Biochemist: What surface does this antibody Fv cover on its target, a bacterial XRE family transcriptional regulator?

The target: MWGLGKKRTKLGKFLDKHGRTQQELAKAAGVNKETVSKACSDPDYSPTVKTLSKLMKALRKLDSNVKAEDFFDI

The starting Fv: VH: QLQLQESGPGLVKPSETLTLTCTVSGGSVSKSTTLSVWIRQPPGKGLEWIGHITSDRDTNYNPSLKSRVTVSVDTSKNQFSLKLNSVAATDTALYYCARLERIPGEGRRYIWGQGTLVTVSS VL: QSALTQPASVSGSPGQSITISCTGTSSNIGFFDLVSWYQQHPGKAPELMIYKVSKRPSGVSDRFSGSKSGNTASLTISGLQAEDEADYYCSSLDIDFRLVFGGGTKLTVL

In silico complex, binder last:
Amino acid sequence: MWGLGKKRTKLGKFLDKHGRTQQELAKAAGVNKETVSKACSDPDYSPTVKTLSKLMKALRKLDSNVKAEDFFDI
Amino acid sequence: QLQLQESGPGLVKPSETLTLTCTVSGGSVSKSTTLSVWIRQPPGKGLEWIGHITSDRDTNYNPSLKSRVTVSVDTSKNQFSLKLNSVAATDTALYYCARLERIPGEGRRYIWGQGTLVTVSS
Amino acid sequence: QSALTQPASVSGSPGQSITISCTGTSSNIGFFDLVSWYQQHPGKAPELMIYKVSKRPSGVSDRFSGSKSGNTASLTISGLQAEDEADYYCSSLDIDFRLVFGGGTKLTVL
């Protein structure tokens, strides 16, 4: 039980699926690594509208069909 | 309960500046997950997005109005405002304020004010 | 021009179902599930009928339903009634959180 780390959010699982690091997403989106870390581990994280726009523009370079509700409760 | 109320003049002369204020009650203009929006509808025409401002003061404007429009926030009064410079008769419209709110259990939806008619006339 | 494309007009007879389309892009309709539909009777303010693609506010008849597929959202009105004759506008957010509207559809009940 205690060996289970933080749960991966939908965004965390998406990055794992595409073999991408949190640092790579942070660079591509122009956001802090800490913001991406929270987005990948905290299911209650809600980005600002500016951060959401930046993250989604970067994520669409990986899959042009993703939408915001795939990763965040909008 | 979140409510929005537009206030400002009903009549403005051509070439002057239109200023409208939206008072927010039951919520905060500072909330980082929301944004504040101005919309208008000229008589007999469709709805037109004017612009918006986020809680951290990032603005975005309709390109057709960008040179004349400013949207701002006053956190001490819990208000946000529209200034439209150099108005003409074509700026006659119903003006609405709105907020995109994150409502627990529902997600994001717009909450609209009642609208205020602004006439631009000599 | 309008960022979202709607037919200029649609018509139906009482009791029929009609559908109004709203076509955008992957950067707006295809980006968020935040499509709204507004009904506007002549001389009145727009009234929210559908939000978040398919949700109805309290007090809106279940004859109104919404859906989307890809970059096209749809409003369906079943059991068409004379009072449904109005203008209908769709809206969405784009990736920069700009609120975009359709040009409106005039529904005529014959």

Structural biologist: A patch of helices and loops, mixing hydrophobic and charged side chains. Every structure and binding change here is computed from modelled interfaces, not measured. Numbering is sequential along each chain; residues marked heavy or light are the antibody's, and the rest are the target's.

Biochemist: Is heavy Arg108→Ile an upgrade?

Structural biologist: No, more of a predicted sidegrade. Either side chain at this CDR-H3 position rests against Ile74, so that contact apparently needs no charge. Heavy Arg102 gains a hydrogen bond to Ser46, but the start remains the incumbent.

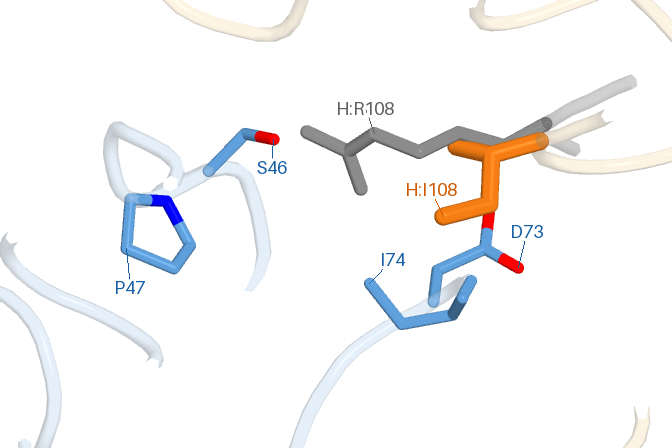
Heavy Arg108→Ile near Ser46 and Ile74, with the old side chain gray, the new orange and target residues blue. In every panel, a dashed line is a polar contact in that particular model; the description keeps to bonds found in a majority of the models.

Biochemist: Give me a call on light Phe97→His: keep, cut, or indifferent?

Structural biologist: Cut; predicted binding worsens. This CDR-L3 phenylalanine lies against Val49 and Leu52, while the histidine variant cannot be placed reliably. A polar ring probably suits those hydrophobic partners poorly.

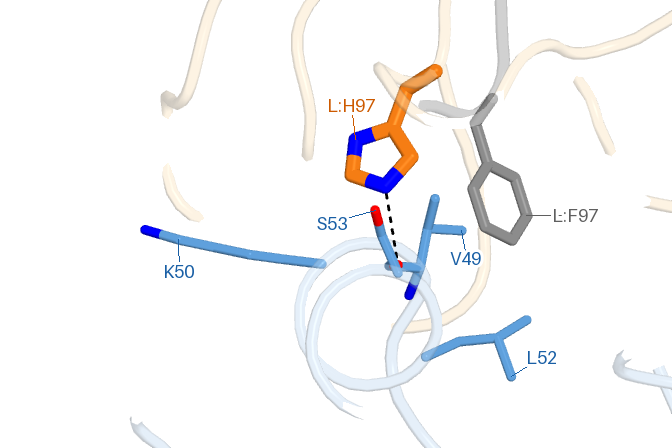
Light Phe97→His beside Val49 and Leu52.

Biochemist: Would heavy Asp58→Tyr + light Phe97→Met be a gain or a loss?

Structural biologist: A predicted loss. It removes a CDR-H2 acid grazing Lys50 and the ring against Val49 and Leu52. The new geometry is uncertain, and neither swap can be blamed alone.

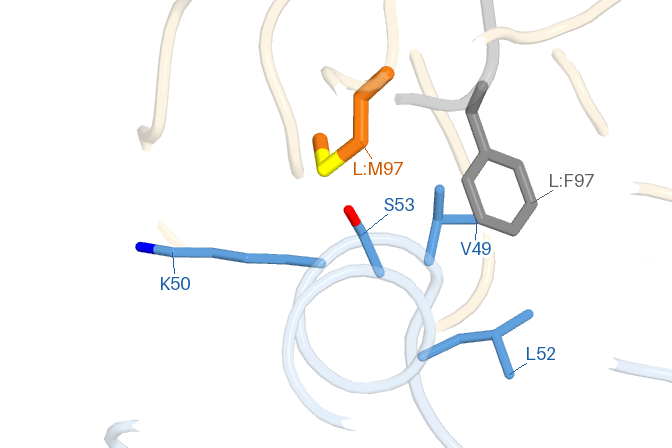
Light Phe97→Met beside Val49, Lys50 and Leu52.

Biochemist: Is the light Phe31→Tyr variant a stronger binder than the incumbent?

Structural biologist: No, weaker in the model. This CDR-L1 phenylalanine nestles against Met56, Arg60 and Ala68, sharing a backbone hydrogen bond with Ala68. The added hydroxyl may be hard to accommodate in this setting, though its placement is unresolved.

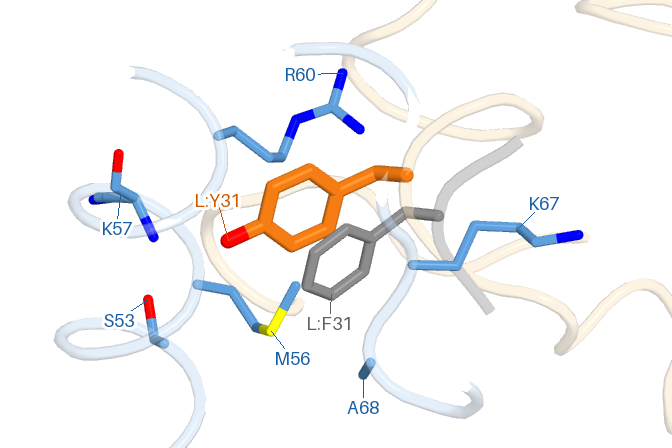
Light Phe31→Tyr among Met56, Arg60 and Ala68.

Biochemist: Does the light Phe31→Asp + light Asp33→His variant bind more tightly?

Structural biologist: No; computed binding is weaker. That same ring goes, along with an acid that pairs with Lys67 but sits near the like-charged Glu69. No dependable structure emerges, and either swap could be responsible.

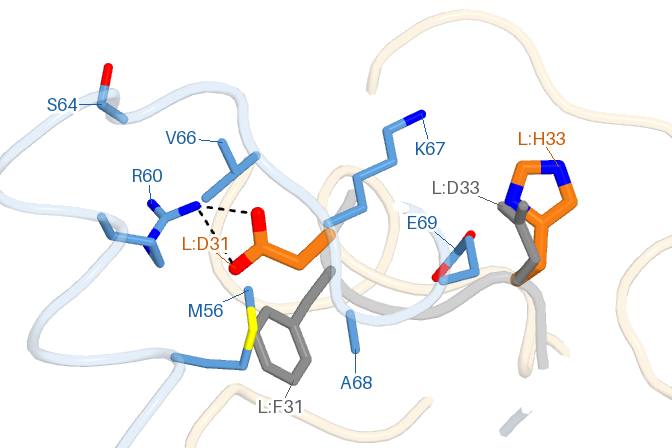
Light Phe31→Asp + light Asp33→His near Met56, Lys67 and Glu69.

Biochemist: Is light Phe97→Leu an upgrade?

Structural biologist: Yes, a predicted upgrade, and the new incumbent. Leucine keeps the Val49 contact and trades Leu52 for Lys50 and Ser53. Heavy Asp56 gains a salt bridge to Lys50 and heavy Arg102 engages Ser46, while losses include light Asp33's bridge to Lys67. A compact, branched hydrophobe seems to fit better than the ring.

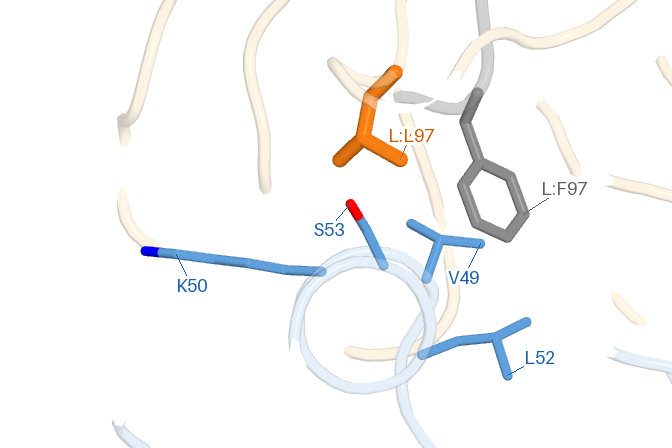
Light Phe97→Leu beside Val49, Lys50 and Ser53.

Biochemist: Your call on light Asp33→Tyr + light Leu97→Phe?

Structural biologist: Cut; expected binding worsens sharply. The acid against Glu69 becomes bulky, and the leucine against Val49, Lys50 and Ser53 reverts. The reversal probably contributes, but the geometry is uncertain and tyrosine's share unknown.

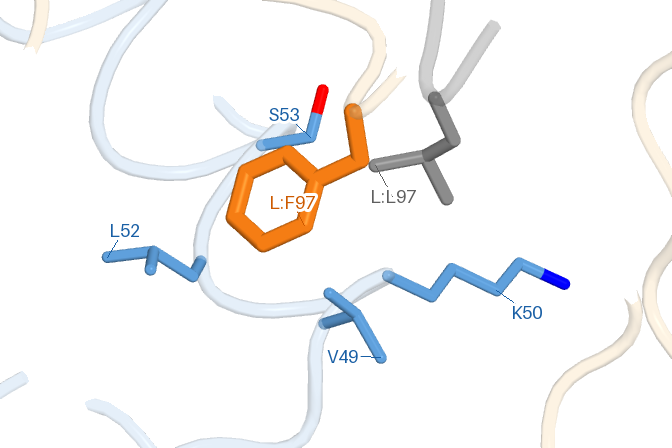
Light Leu97→Phe beside Val49, Lys50 and Ser53.

Biochemist: Would heavy Thr54→Asp be a gain or a loss?

Structural biologist: A computed gain, so it carries forward. In the incumbent, this CDR-H2 threonine has no consistent partner. Aspartate forms a salt bridge with Lys50, joining heavy Asp56, which suggests that lysine rewards more negative charge. Elsewhere, light Lys68 pairs with Glu69 and light Leu93 meets Val49, though light Gly30 loses its hydrogen bond to Arg60.

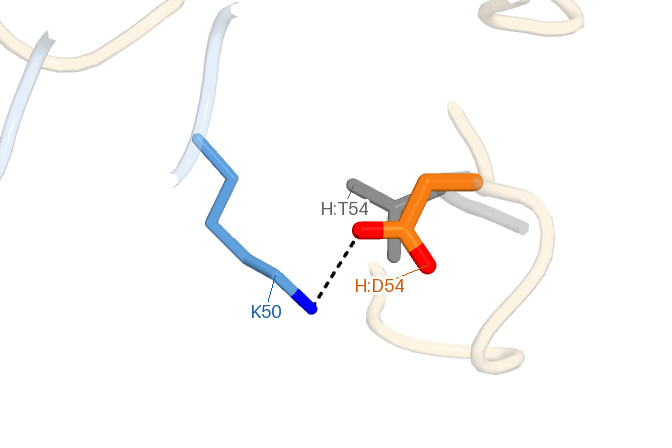
Heavy Thr54→Asp beside Lys50.

Biochemist: Is the heavy Leu100→His variant stronger than the incumbent?

Structural biologist: No, it is predicted to be weaker. Both side chains only brush Val49 from CDR-H3, but the contacts just gained by light Lys68 and light Leu93 disappear. The effect may be indirect.

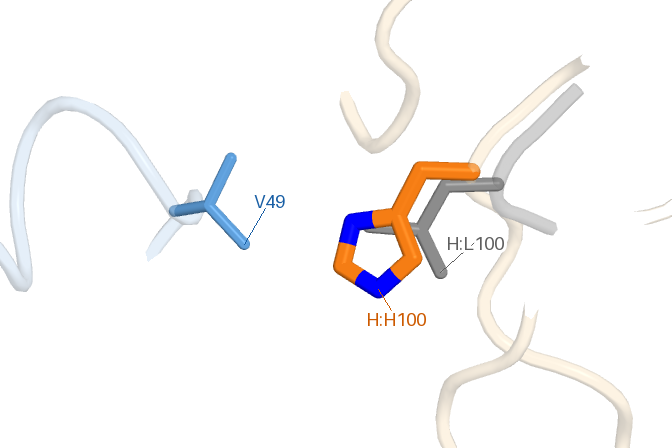
Heavy Leu100→His near Val49.

Biochemist: Does heavy Leu100→Lys make binding tighter?

Structural biologist: No; modelled binding is far weaker. Leucine skims Val49, while the lysine variant has no trustworthy placement. A charge may be even less welcome than histidine near this hydrophobic spot.

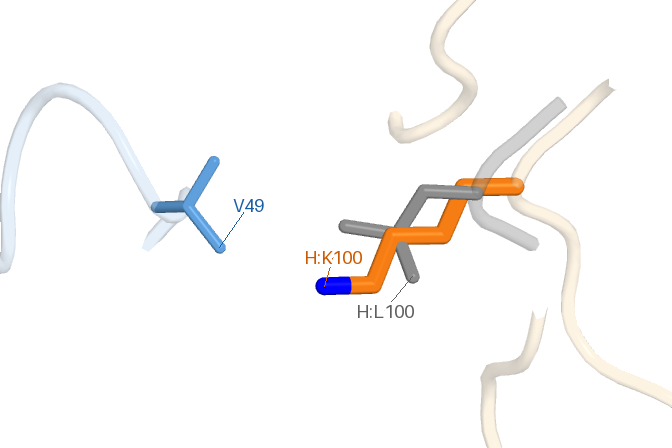
Heavy Leu100→Lys near Val49, laid onto the incumbent's pose.

Biochemist: Is light Phe32→Ala + light Asp33→Asn an upgrade?

Structural biologist: Yes, a large predicted upgrade, and both swaps stay. Phenylalanine presses on Leu52, Ala68 and Ile74, whereas alanine hardly reaches the target. Asparagine keeps the Glu69 contact without the like charge. Light Phe31 gives up Arg60 for Leu52, light Ile95 meets Met56, and light Gly30 regains its bond to Arg60. Less crowding and less repulsion are both plausible, but their shares can't be separated.

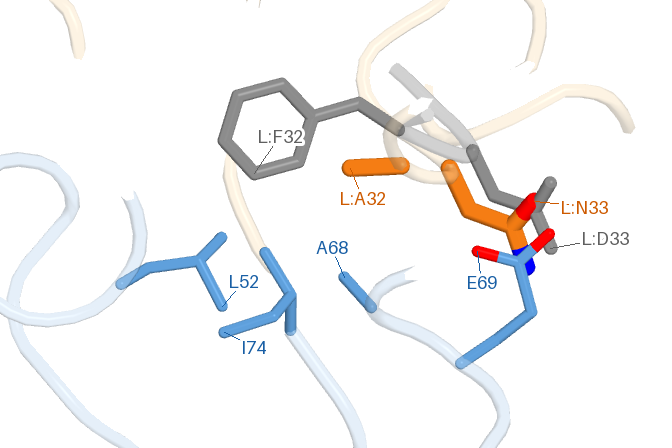
Light Phe32→Ala + light Asp33→Asn near Leu52, Ala68, Glu69 and Ile74.

Biochemist: On this incumbent, light Phe31→Tyr: keep, cut, or indifferent?

Structural biologist: Indifferent; predicted binding is flat, so phenylalanine stays. Tyrosine preserves the Leu52 and Met56 packing and the Ala68 backbone bond, adding a hydrogen bond to Ser53's backbone. The same swap hurts in the starting design, so perhaps the altered neighbors now leave room for the hydroxyl.

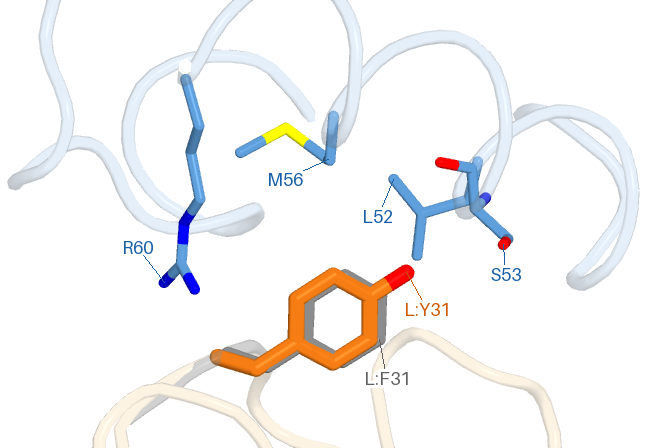
Light Phe31→Tyr among Leu52, Ser53 and Met56.

Biochemist: Heavy Arg108→Tyr + light Asn28→Asp: gain or loss?

Structural biologist: Neither, by prediction, and the incumbent stands. Arginine touches Val49 and bonds to Pro47's backbone; tyrosine covers Thr48, Val49 and Ile74 and bonds to Val49's backbone. Light position 28 has no stable partner either way. The contacts don't explain why the extra packing brings nothing.

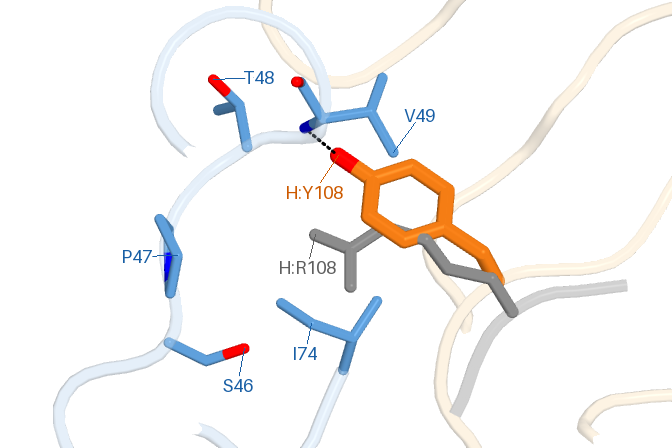
Heavy Arg108→Tyr near Pro47, Thr48, Val49 and Ile74.

Biochemist: Is the light Asp96→Glu variant a stronger binder?

Structural biologist: No, equivalent in the model, so aspartate stays. Both acids bridge from CDR-L3 to Lys57, which apparently tolerates either length.

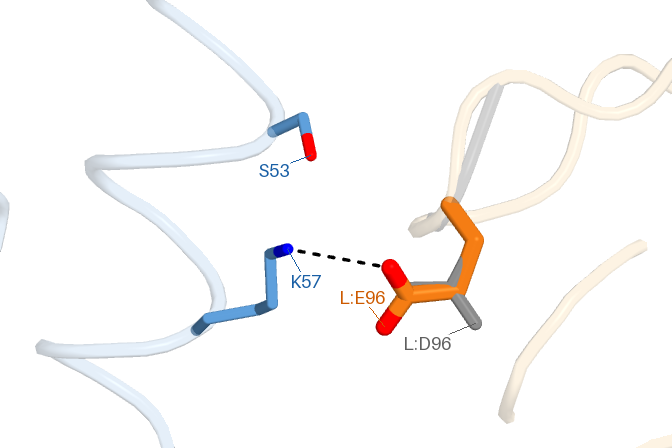
Light Asp96→Glu near Ser53 and Lys57.

Biochemist: Does the heavy Leu100→Ile + heavy Gly107→Pro variant bind more tightly?

Structural biologist: No; expected binding is weaker. Their faint contacts, with Val49 and Ile74 respectively, fade. Heavy Leu35 also leaves Val49, and the Pro47 backbone bond passes from heavy Arg108 to heavy Arg102. Either isoleucine's branching or proline's rigidity might reshape CDR-H3.

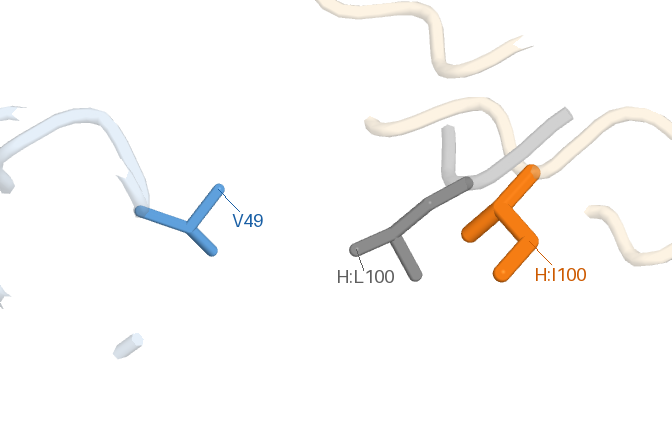
Heavy Leu100→Ile near Val49.

Biochemist: Is light Lys52→Met an upgrade?

Structural biologist: No, a computed sidegrade, and lysine stays. This CDR-L2 position exchanges a salt bridge with Asp73 for packing against Ile74, seemingly an even trade.

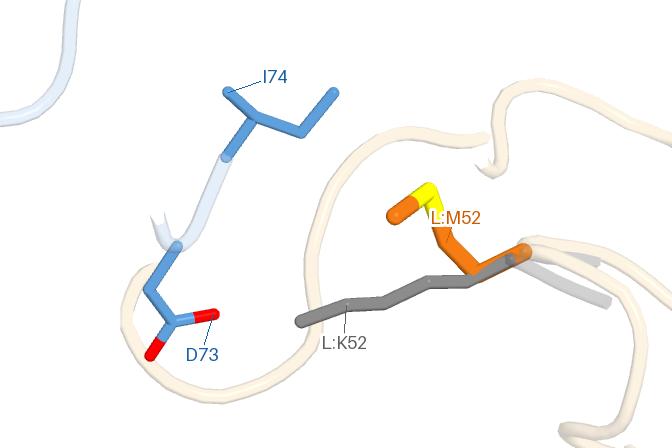
Light Lys52→Met near Asp73 and Ile74.

Biochemist: Which design comes out best?

Structural biologist: The one with heavy Thr54→Asp + light Phe32→Ala + light Asp33→Asn + light Phe97→Leu. Its interface is confidently modelled, and its predicted binding is far better than the start's.

Its sequence: VH: QLQLQESGPGLVKPSETLTLTCTVSGGSVSKSTTLSVWIRQPPGKGLEWIGHIDSDRDTNYNPSLKSRVTVSVDTSKNQFSLKLNSVAATDTALYYCARLERIPGEGRRYIWGQGTLVTVSS VL: QSALTQPASVSGSPGQSITISCTGTSSNIGFANLVSWYQQHPGKAPELMIYKVSKRPSGVSDRFSGSKSGNTASLTISGLQAEDEADYYCSSLDIDLRLVFGGGTKLTVL

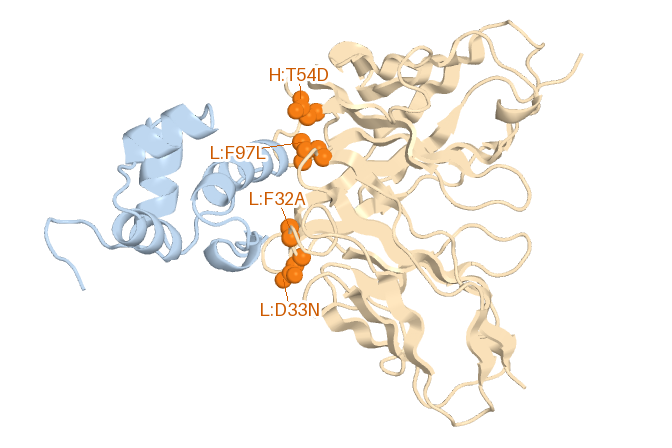
The whole final complex, target pale blue and binder pale orange, with side chains that differ from the start as orange spheres.

Biochemist: So what does this target want from a binder?

Structural biologist: The predictions favor well-fitted hydrophobes bordered by complementary charges. That means leucine at light 97 against Val49, an aromatic ring at light 31 over Leu52 and Met56, and light Ile95 against Met56 and Lys57. Acids at heavy 54, 56 and 58 meet Lys50, and either acid at light 96 serves Lys57. A small residue at light 32 and a neutral amide at light 33, beside Glu69, are favored as a pair.

Heavy 108 and light 52 look more forgiving. The predictions argue against rings at light 97 and against replacing heavy Leu100, especially with lysine, even though it scarcely touches the target.